The starting design was a 78-residue helical minibinder set against a DUF3037 domain-containing protein from Duganella.

Target sequence: MANSIMTAACHYAIVRFTPFIETGEFANVGVVIFSPDARYFGFKLLSSDFTRVTDFFRTLDAKVVKSTMSSLRDELERLSNLMSQPGTPNRSGIWTELIKPRETMLRFSDSRLVLAQDCQSKLIELYDYYVDHEKARIR

Starting binder sequence: MSERAERVREEVRDMFRRMVKIFGLDLDDDEFDELFEEFEDYVRRNHPGVSFSDPSNPFFFILIFFLMIEFLLEYLNQ

The two are predicted to dock like this:
Amino acid sequence: MANSIMTAACHYAIVRFTPFIETGEFANVGVVIFSPDARYFGFKLLSSDFTRVTDFFRTLDAKVVKSTMSSLRDELERLSNLMSQPGTPNRSGIWTELIKPRETMLRFSDSRLVLAQDCQSKLIELYDYYVDHEKARIR
Amino acid sequence: MSERAERVREEVRDMFRRMVKIFGLDLDDDEFDELFEEFEDYVRRNHPGVSFSDPSNPFFFILIFFLMIEFLLEYLNQ
Repeated sequence: MANSIMTAACHYAIVRFTPFIETGEFANVGVVIFSPDARYFGFKLLSSDFTRVTDFFRTLDAKVVKSTMSSLRDELERLSNLMSQPGTPNRSGIWTELIKPRETMLRFSDSRLVLAQDCQSKLIELYDYYVDHEKARIR
Repeated sequence: MSERAERVREEVRDMFRRMVKIFGLDLDDDEFDELFEEFEDYVRRNHPGVSFSDPSNPFFFILIFFLMIEFLLEYLNQ
């Protein structure tokens, strides 16, 4: 039983940049994480070196990628503030709608569940694993 | 309106229907239609660069998602 373990359930999704929807190819560019019990929404996005995206998608304008990611960061920050407010209705519904699959260049993976001591630390770990491959575990 | 623009508008309308329920509003069909038209006017007034006919915008649905939140929170606070 979990009563002897100090853990939290964290829901997370991978942020994917899919510039050519018809090919299905994508690059992981971030992670979003959610804990309804803690009224917590967190995120970490690729912010300073977009070569992992532009080297894979050579026809992309790096300025467009940078501005897109900057706009996404601003909006996710507003969502983080909203999720923390006591009066915010139906946080789980808002999460589900955010990550719902859509025909757009910025997409999310399916929601995934992981247990952790806290979701903030788990976010960093997930980002390092899914986005920052140079810090990925040795296998 | 092109076939793609019609599909995008229908997706936005479906999204709005879900968001109305997420925010706890119980609207009949006429009330929903009226509120959705008000949302569309809100987008046109406040974000004239946003076009339901330009699905190449990589940020479009995330922007619409946040505009719906802003709109519905304002509606509920009236």

The binder sat on the target through helix 1, helix 3 and the loop leading into helix 3. From helix 1, M15, R18 and M19 gathered around the target's E97, while I22 and F23 lay by the target's P89, N90, G93 and I94. The loop placed P58 against the target's M105 and F59 against its S71, L72 and E75. Helix 3 laid F61, I62, F65, F66 and I69 across a largely hydrophobic surface that included the target's L79, L82, I94, L98 and F108, and the binder's E70 formed a salt bridge with the target's R78.

All structures and binding outcomes here are computer predictions, and none was measured. Each mutant was built on the best design so far, the current lead, and compared with it.

## Mutant 1: position 55

P55->D, in the binder's loop, seemed to leave predicted affinity intact. Neither proline nor aspartate kept a steady contact with the target, so the new charge presumably had little to act on. The starting design remained the lead.

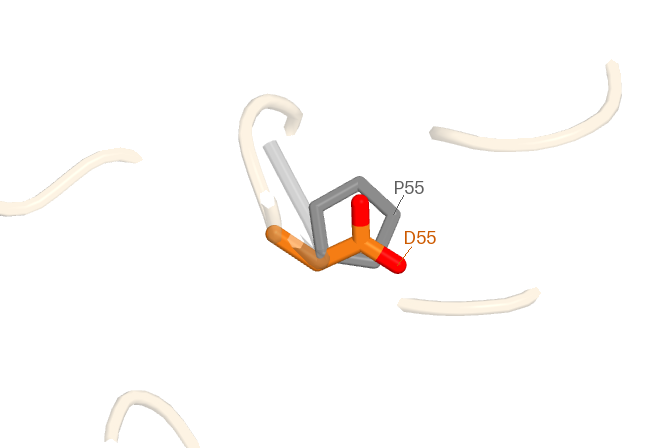
The binder's P55->D swap, with the old side chain gray and the new one orange; target residues, blue in these close-ups, are too distant to appear here. The close-ups each come from a single predicted structure, whose polar contacts are dashed; the text counts only contacts that most of the models share.

## Mutant 2: position 18

With R18->H in helix 1, the modeled complex seemed more loosely bound. Arginine had formed a salt bridge with the target's E97, though it also sat near the target's positive K100 and R102. Histidine hydrogen-bonded to E97 and K100 instead. It is shorter and mostly uncharged, so the salt bridge was probably worth more than relief from the nearby like charges. R18 was kept.

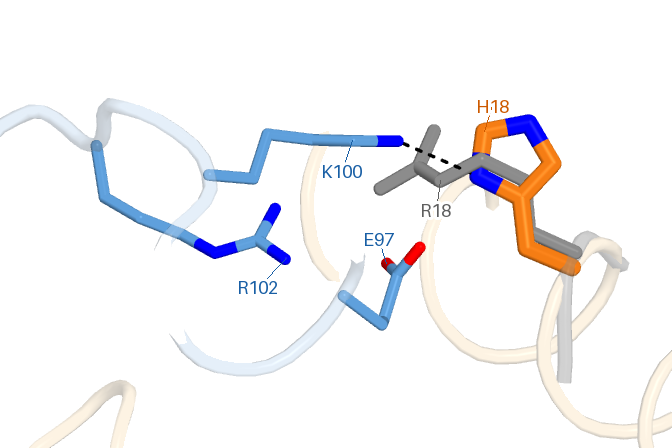
R18->H beside the target's E97, K100 and R102.

## Mutant 3: positions 22, 65, 69 and 70

With I22->Q in helix 1 and F65->I, I69->L and E70->R in helix 3, predicted binding weakened. Q22 lost the backbone hydrogen bond to the target's N90. I65 no longer reached the target's I94, although L69 now did. R70 replaced the salt bridge to the target's R78 with a pairing of positive charges. That repulsion was a plausible cost, but no swap was tested alone, and none was kept.

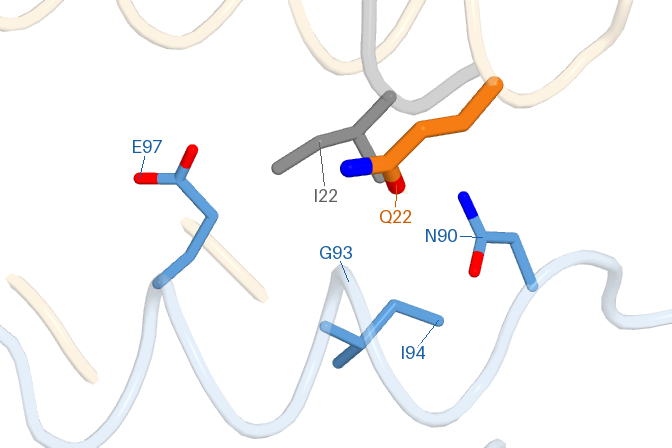
I22->Q with the target's N90, G93, I94 and E97.

## Mutant 4: position 66

When F66->V was modeled in helix 3, the complex with the target was stabilized. Phenylalanine had rested on the target's E75 and L79, whereas valine touched only E75. Nearby, the binder's L63 gained contact with E75 and its E70 with the target's L82, while its M15 and F59 lost some packing. The ring may have been too bulky to let the helix settle. This mutant became the current lead.

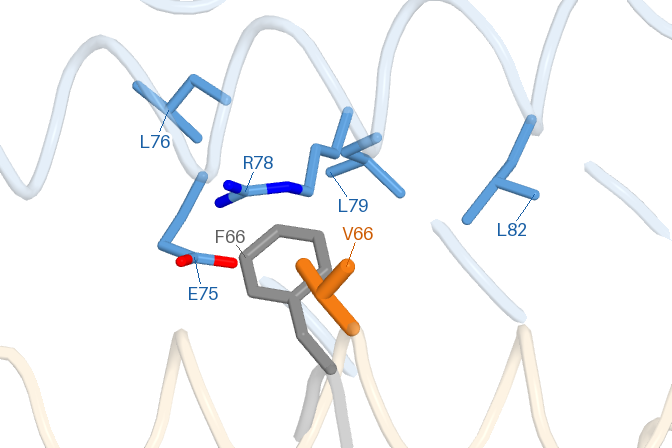
F66->V among the target's E75, L76, R78, L79 and L82.

## Mutant 5: position 19

The computed verdict on M19->Q, in helix 1, was detrimental. Methionine had packed against the target's E97. Glutamine only grazed the target's I94 and E97, and the binder's M15 lost its contact with E97 too. The stem of a glutamate offers nonpolar surface, which a flexible thioether probably covered better than a polar amide did. M19 stayed.

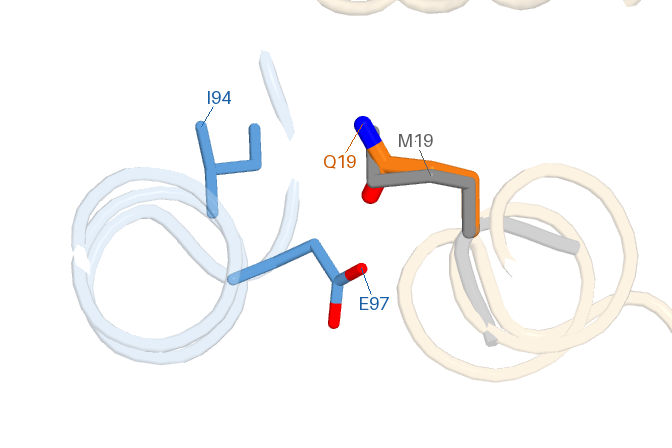
M19->Q near the target's I94 and E97.

## Mutant 6: position 63

L63->R, in helix 3, appeared to leave predicted affinity unchanged. Arginine kept leucine's packing against the target's E75 and added a salt bridge to it. A salt bridge competes with water for both partners, which may be why it brought no net gain. The current lead stood.

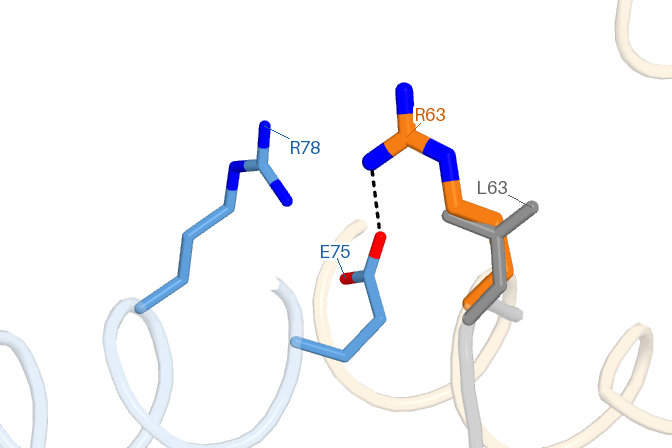
L63->R with the target's E75 and R78.

## Mutant 7: position 61

With F61->Y in helix 3, the modeled complex seemed just as tightly bound. Both rings lay against the target's R102 and T104. The added hydroxyl found no hydrogen-bond partner on the target, so the ring probably did the same job in either form. The swap was not adopted here.

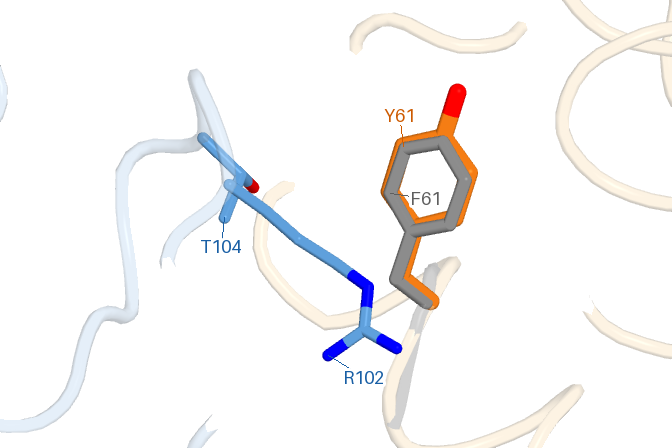
F61->Y against the target's R102 and T104.

## Mutant 8: positions 19, 61, 65 and 69

With M19->Y in helix 1 and F61->N, F65->W and I69->V in helix 3, predicted binding weakened sharply. Y19 and V69 each added contact with the target's I94, and N61 hydrogen-bonded to the target's T104. W65, despite its size, kept the target's E97 and L98 but lost L79 and I94. Crowding at 65 or loss of the ring at 61 could have been responsible, but the effects could not be separated. The mutant was discarded.

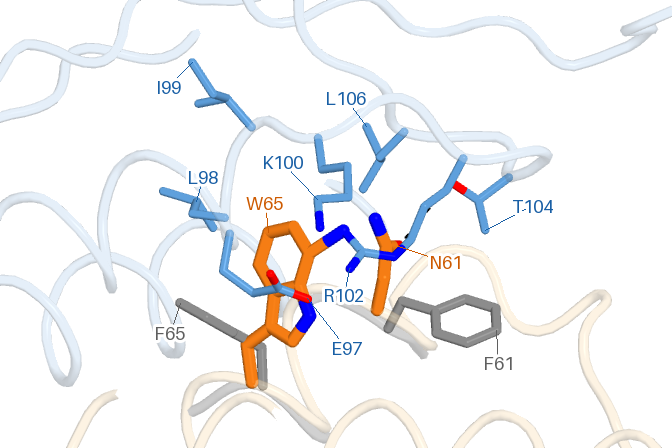
F65->W and F61->N near the target's E97, L98, R102 and T104.

## Mutant 9: positions 59, 61, 63 and 66

When F59->L in the loop and F61->Y, L63->D and V66->L in helix 3 were modeled, the stability of the complex was essentially unaffected. L59 traded the target's E75 for its L72 and L106, Y61 lost the target's T104, and L66 extended to the target's R78 and L79. D63 put a negative charge beside the target's E75. New packing may have offset that repulsion, or each change may have mattered little. The current lead was retained.

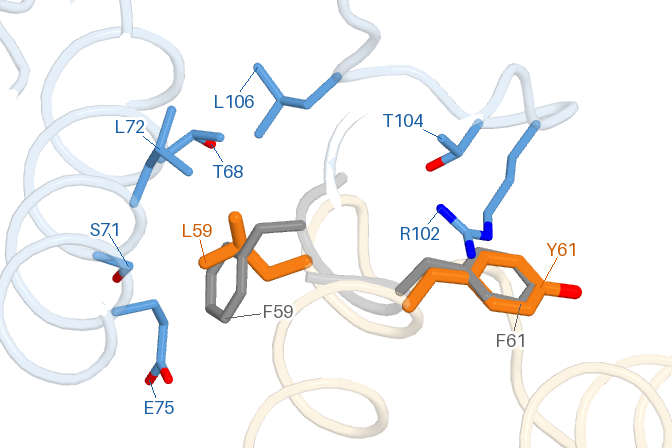
F59->L and F61->Y with the target's S71, L72, E75, R102, T104 and L106.

## Mutant 10: position 22

I22->V, in helix 1, was predicted to be inconsequential. Valine preserved the packing on the target's N90 and G93 and the backbone hydrogen bond to N90. Both side chains are nonpolar and beta-branched, and isoleucine's extra carbon apparently added little. The current lead did not change.

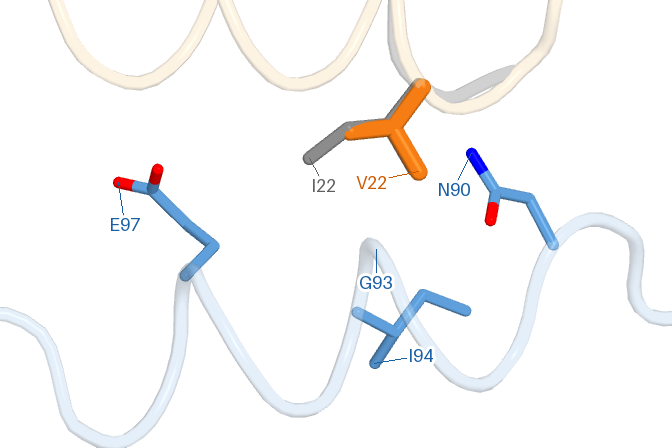
I22->V beside the target's N90, G93, I94 and E97.

## Mutant 11: positions 38, 66, 73 and 76

E38->R in helix 2, with V66->F, L73->D and L76->K in helix 3, seemed to diminish predicted affinity greatly. Position 38 had no steady target contact before or after. F66 regained the target's L79, D73 lost leucine's contact with the target's T88, and K76 only brushed the target's P89. Restoring F66 undid an earlier gain and probably contributed, though the new charges may have cost something as well. None of these swaps was kept.

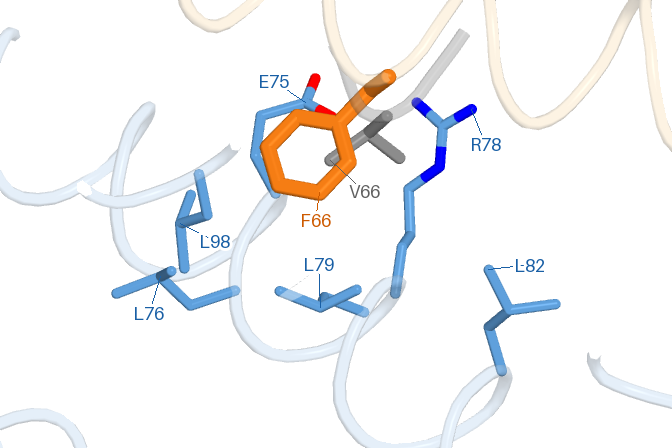
V66->F among the target's E75, R78, L79, L82 and L98.

## Mutant 12: positions 22, 61, 65 and 67

With I22->V in helix 1 and F61->Y, F65->L and L67->I in helix 3, the modeled complex seemed more tightly bound. V22 and Y61 kept their predecessors' contacts, and position 67 still had no steady one. L65 held the target's E97 and L98 but released L79 and I94. In the loop, the binder's P58 gained backbone-to-backbone hydrogen bonds with the target's M105 and L106.

I22->V and F61->Y had each been neutral alone, so one possibility is that the smaller L65 let the binder seat better. F65->L was never isolated, however, and the gain belonged to the set. All four swaps went into the new current lead.

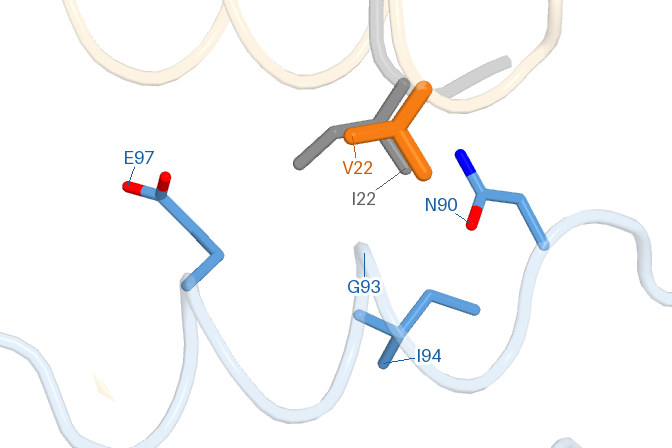
I22->V with the target's N90, G93, I94 and E97.

## Mutant 13: position 59

With F59->V in the loop, predicted binding held steady. Valine kept the target's S71 and L72 but fell short of its T68 and L106. The backbone hydrogen bonds from the binder's P58 also disappeared. The contacts did not explain why these losses cost so little, but the result suggested that neither the ring nor those bonds was essential. F59 remained.

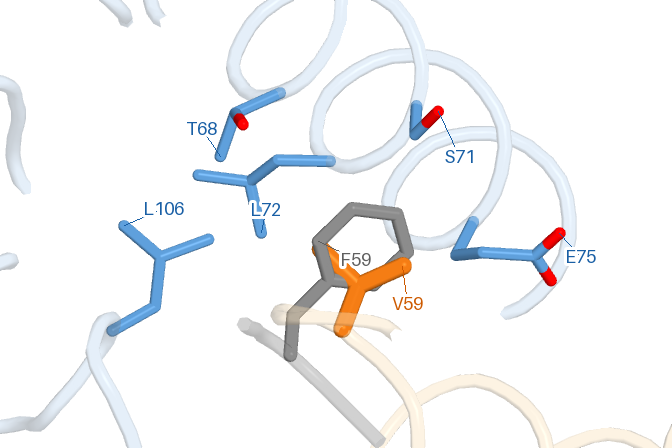
F59->V near the target's T68, S71, L72, E75 and L106.

## Mutant 14: position 69

When I69->V was modeled in helix 3, the complex was about as stable as before. Valine still met the target's L82 and I94, while the binder's F23 gained contact with I94 and its L73 with L82. These neighbors may have made up for the missing carbon. The current lead kept I69.

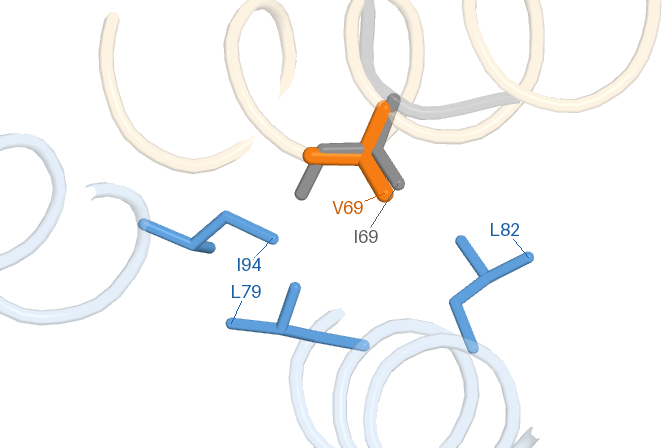
I69->V with the target's L79, L82 and I94.

## Mutant 15: positions 41, 59, 62 and 69

D41->E in helix 2, F59->V in the loop, and I62->T and I69->V in helix 3 were together computed to make little difference. Position 41 had no steady target contact, V59 touched the target's L72 and L106, and V69 kept its partners. T62 retained the target's L72 but lost L98 and F108. Threonine shares isoleucine's branched shape, which may have made it tolerable here. The current lead was unchanged.

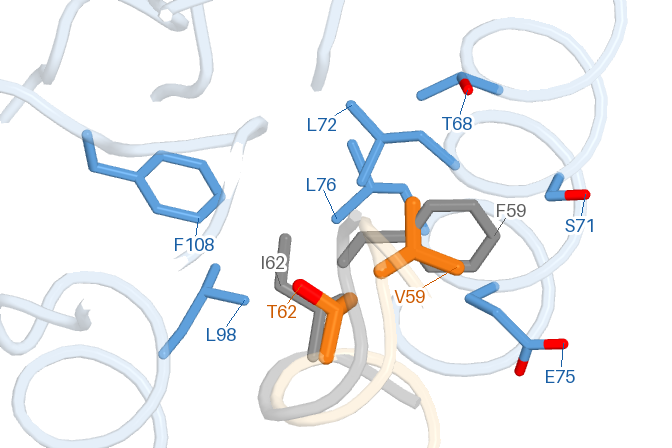
F59->V and I62->T among the target's S71, L72, L98 and F108.

## Mutant 16: positions 23, 60, 62 and 63

F23->V in helix 1, with F60->N, I62->Q and L63->Y in helix 3, seemed to cut predicted affinity severely. V23 still touched the target's P89, Y63 still touched the target's E75, and N60 gained a hydrogen bond to the target's S71. Q62 kept isoleucine's partners, placing an amide among the target's nonpolar L72, L98 and F108, and the binder's P58 lost its backbone hydrogen bonds. Burying a long polar side chain could have been costly where the compact threonine was not, but the other swaps could not be excluded. The mutant was dropped.

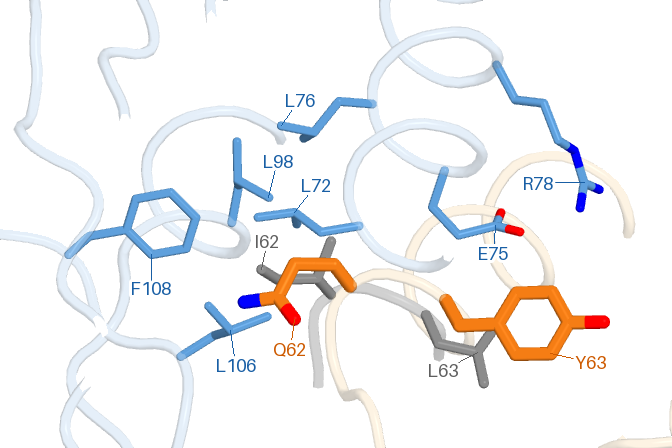
I62->Q and L63->Y near the target's L72, E75, L98 and F108.

## What this target wants from a binder

The best design overall was mutant 12, predicted to bind far better than the start and with a confidently modeled interface. It carried I22->V, F61->Y, F65->L, F66->V and L67->I.

Final binder sequence: MSERAERVREEVRDMFRRMVKVFGLDLDDDEFDELFEEFEDYVRRNHPGVSFSDPSNPFFYILILVIMIEFLLEYLNQ

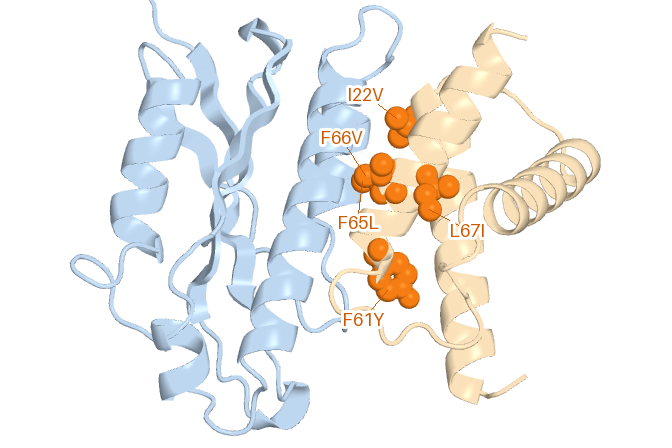
The whole final complex, with the target pale blue, the binder pale orange and the side chains that differ from the start shown as orange spheres.

The predictions favored modest nonpolar side chains at binder positions 62, 65, 66 and 69, facing the target's L72, L79, L82, I94, L98 and F108. The clearest evidence was valine over phenylalanine at 66. Leucine at 65 and isoleucine at 62 were supported only by combined swaps, and either isoleucine or valine served at 69.

On helix 1, the predictions favored R18 for its salt bridge to the target's E97, M19 for packing against that same residue, and isoleucine or valine at 22 by the target's N90 and G93. Either phenylalanine or tyrosine suited binder position 61, against the target's R102 and T104. Binder positions 55, 59 and 63 were more forgiving.

The predictions argued directly against histidine at binder position 18, glutamine at 19 and phenylalanine at 66. Glutamine at 62, tryptophan at 65 and a positive charge facing the target's R78 were suspect, but appeared only alongside other swaps. Throughout, fit seemed to matter more to predicted binding than extra bulk or added polar contacts.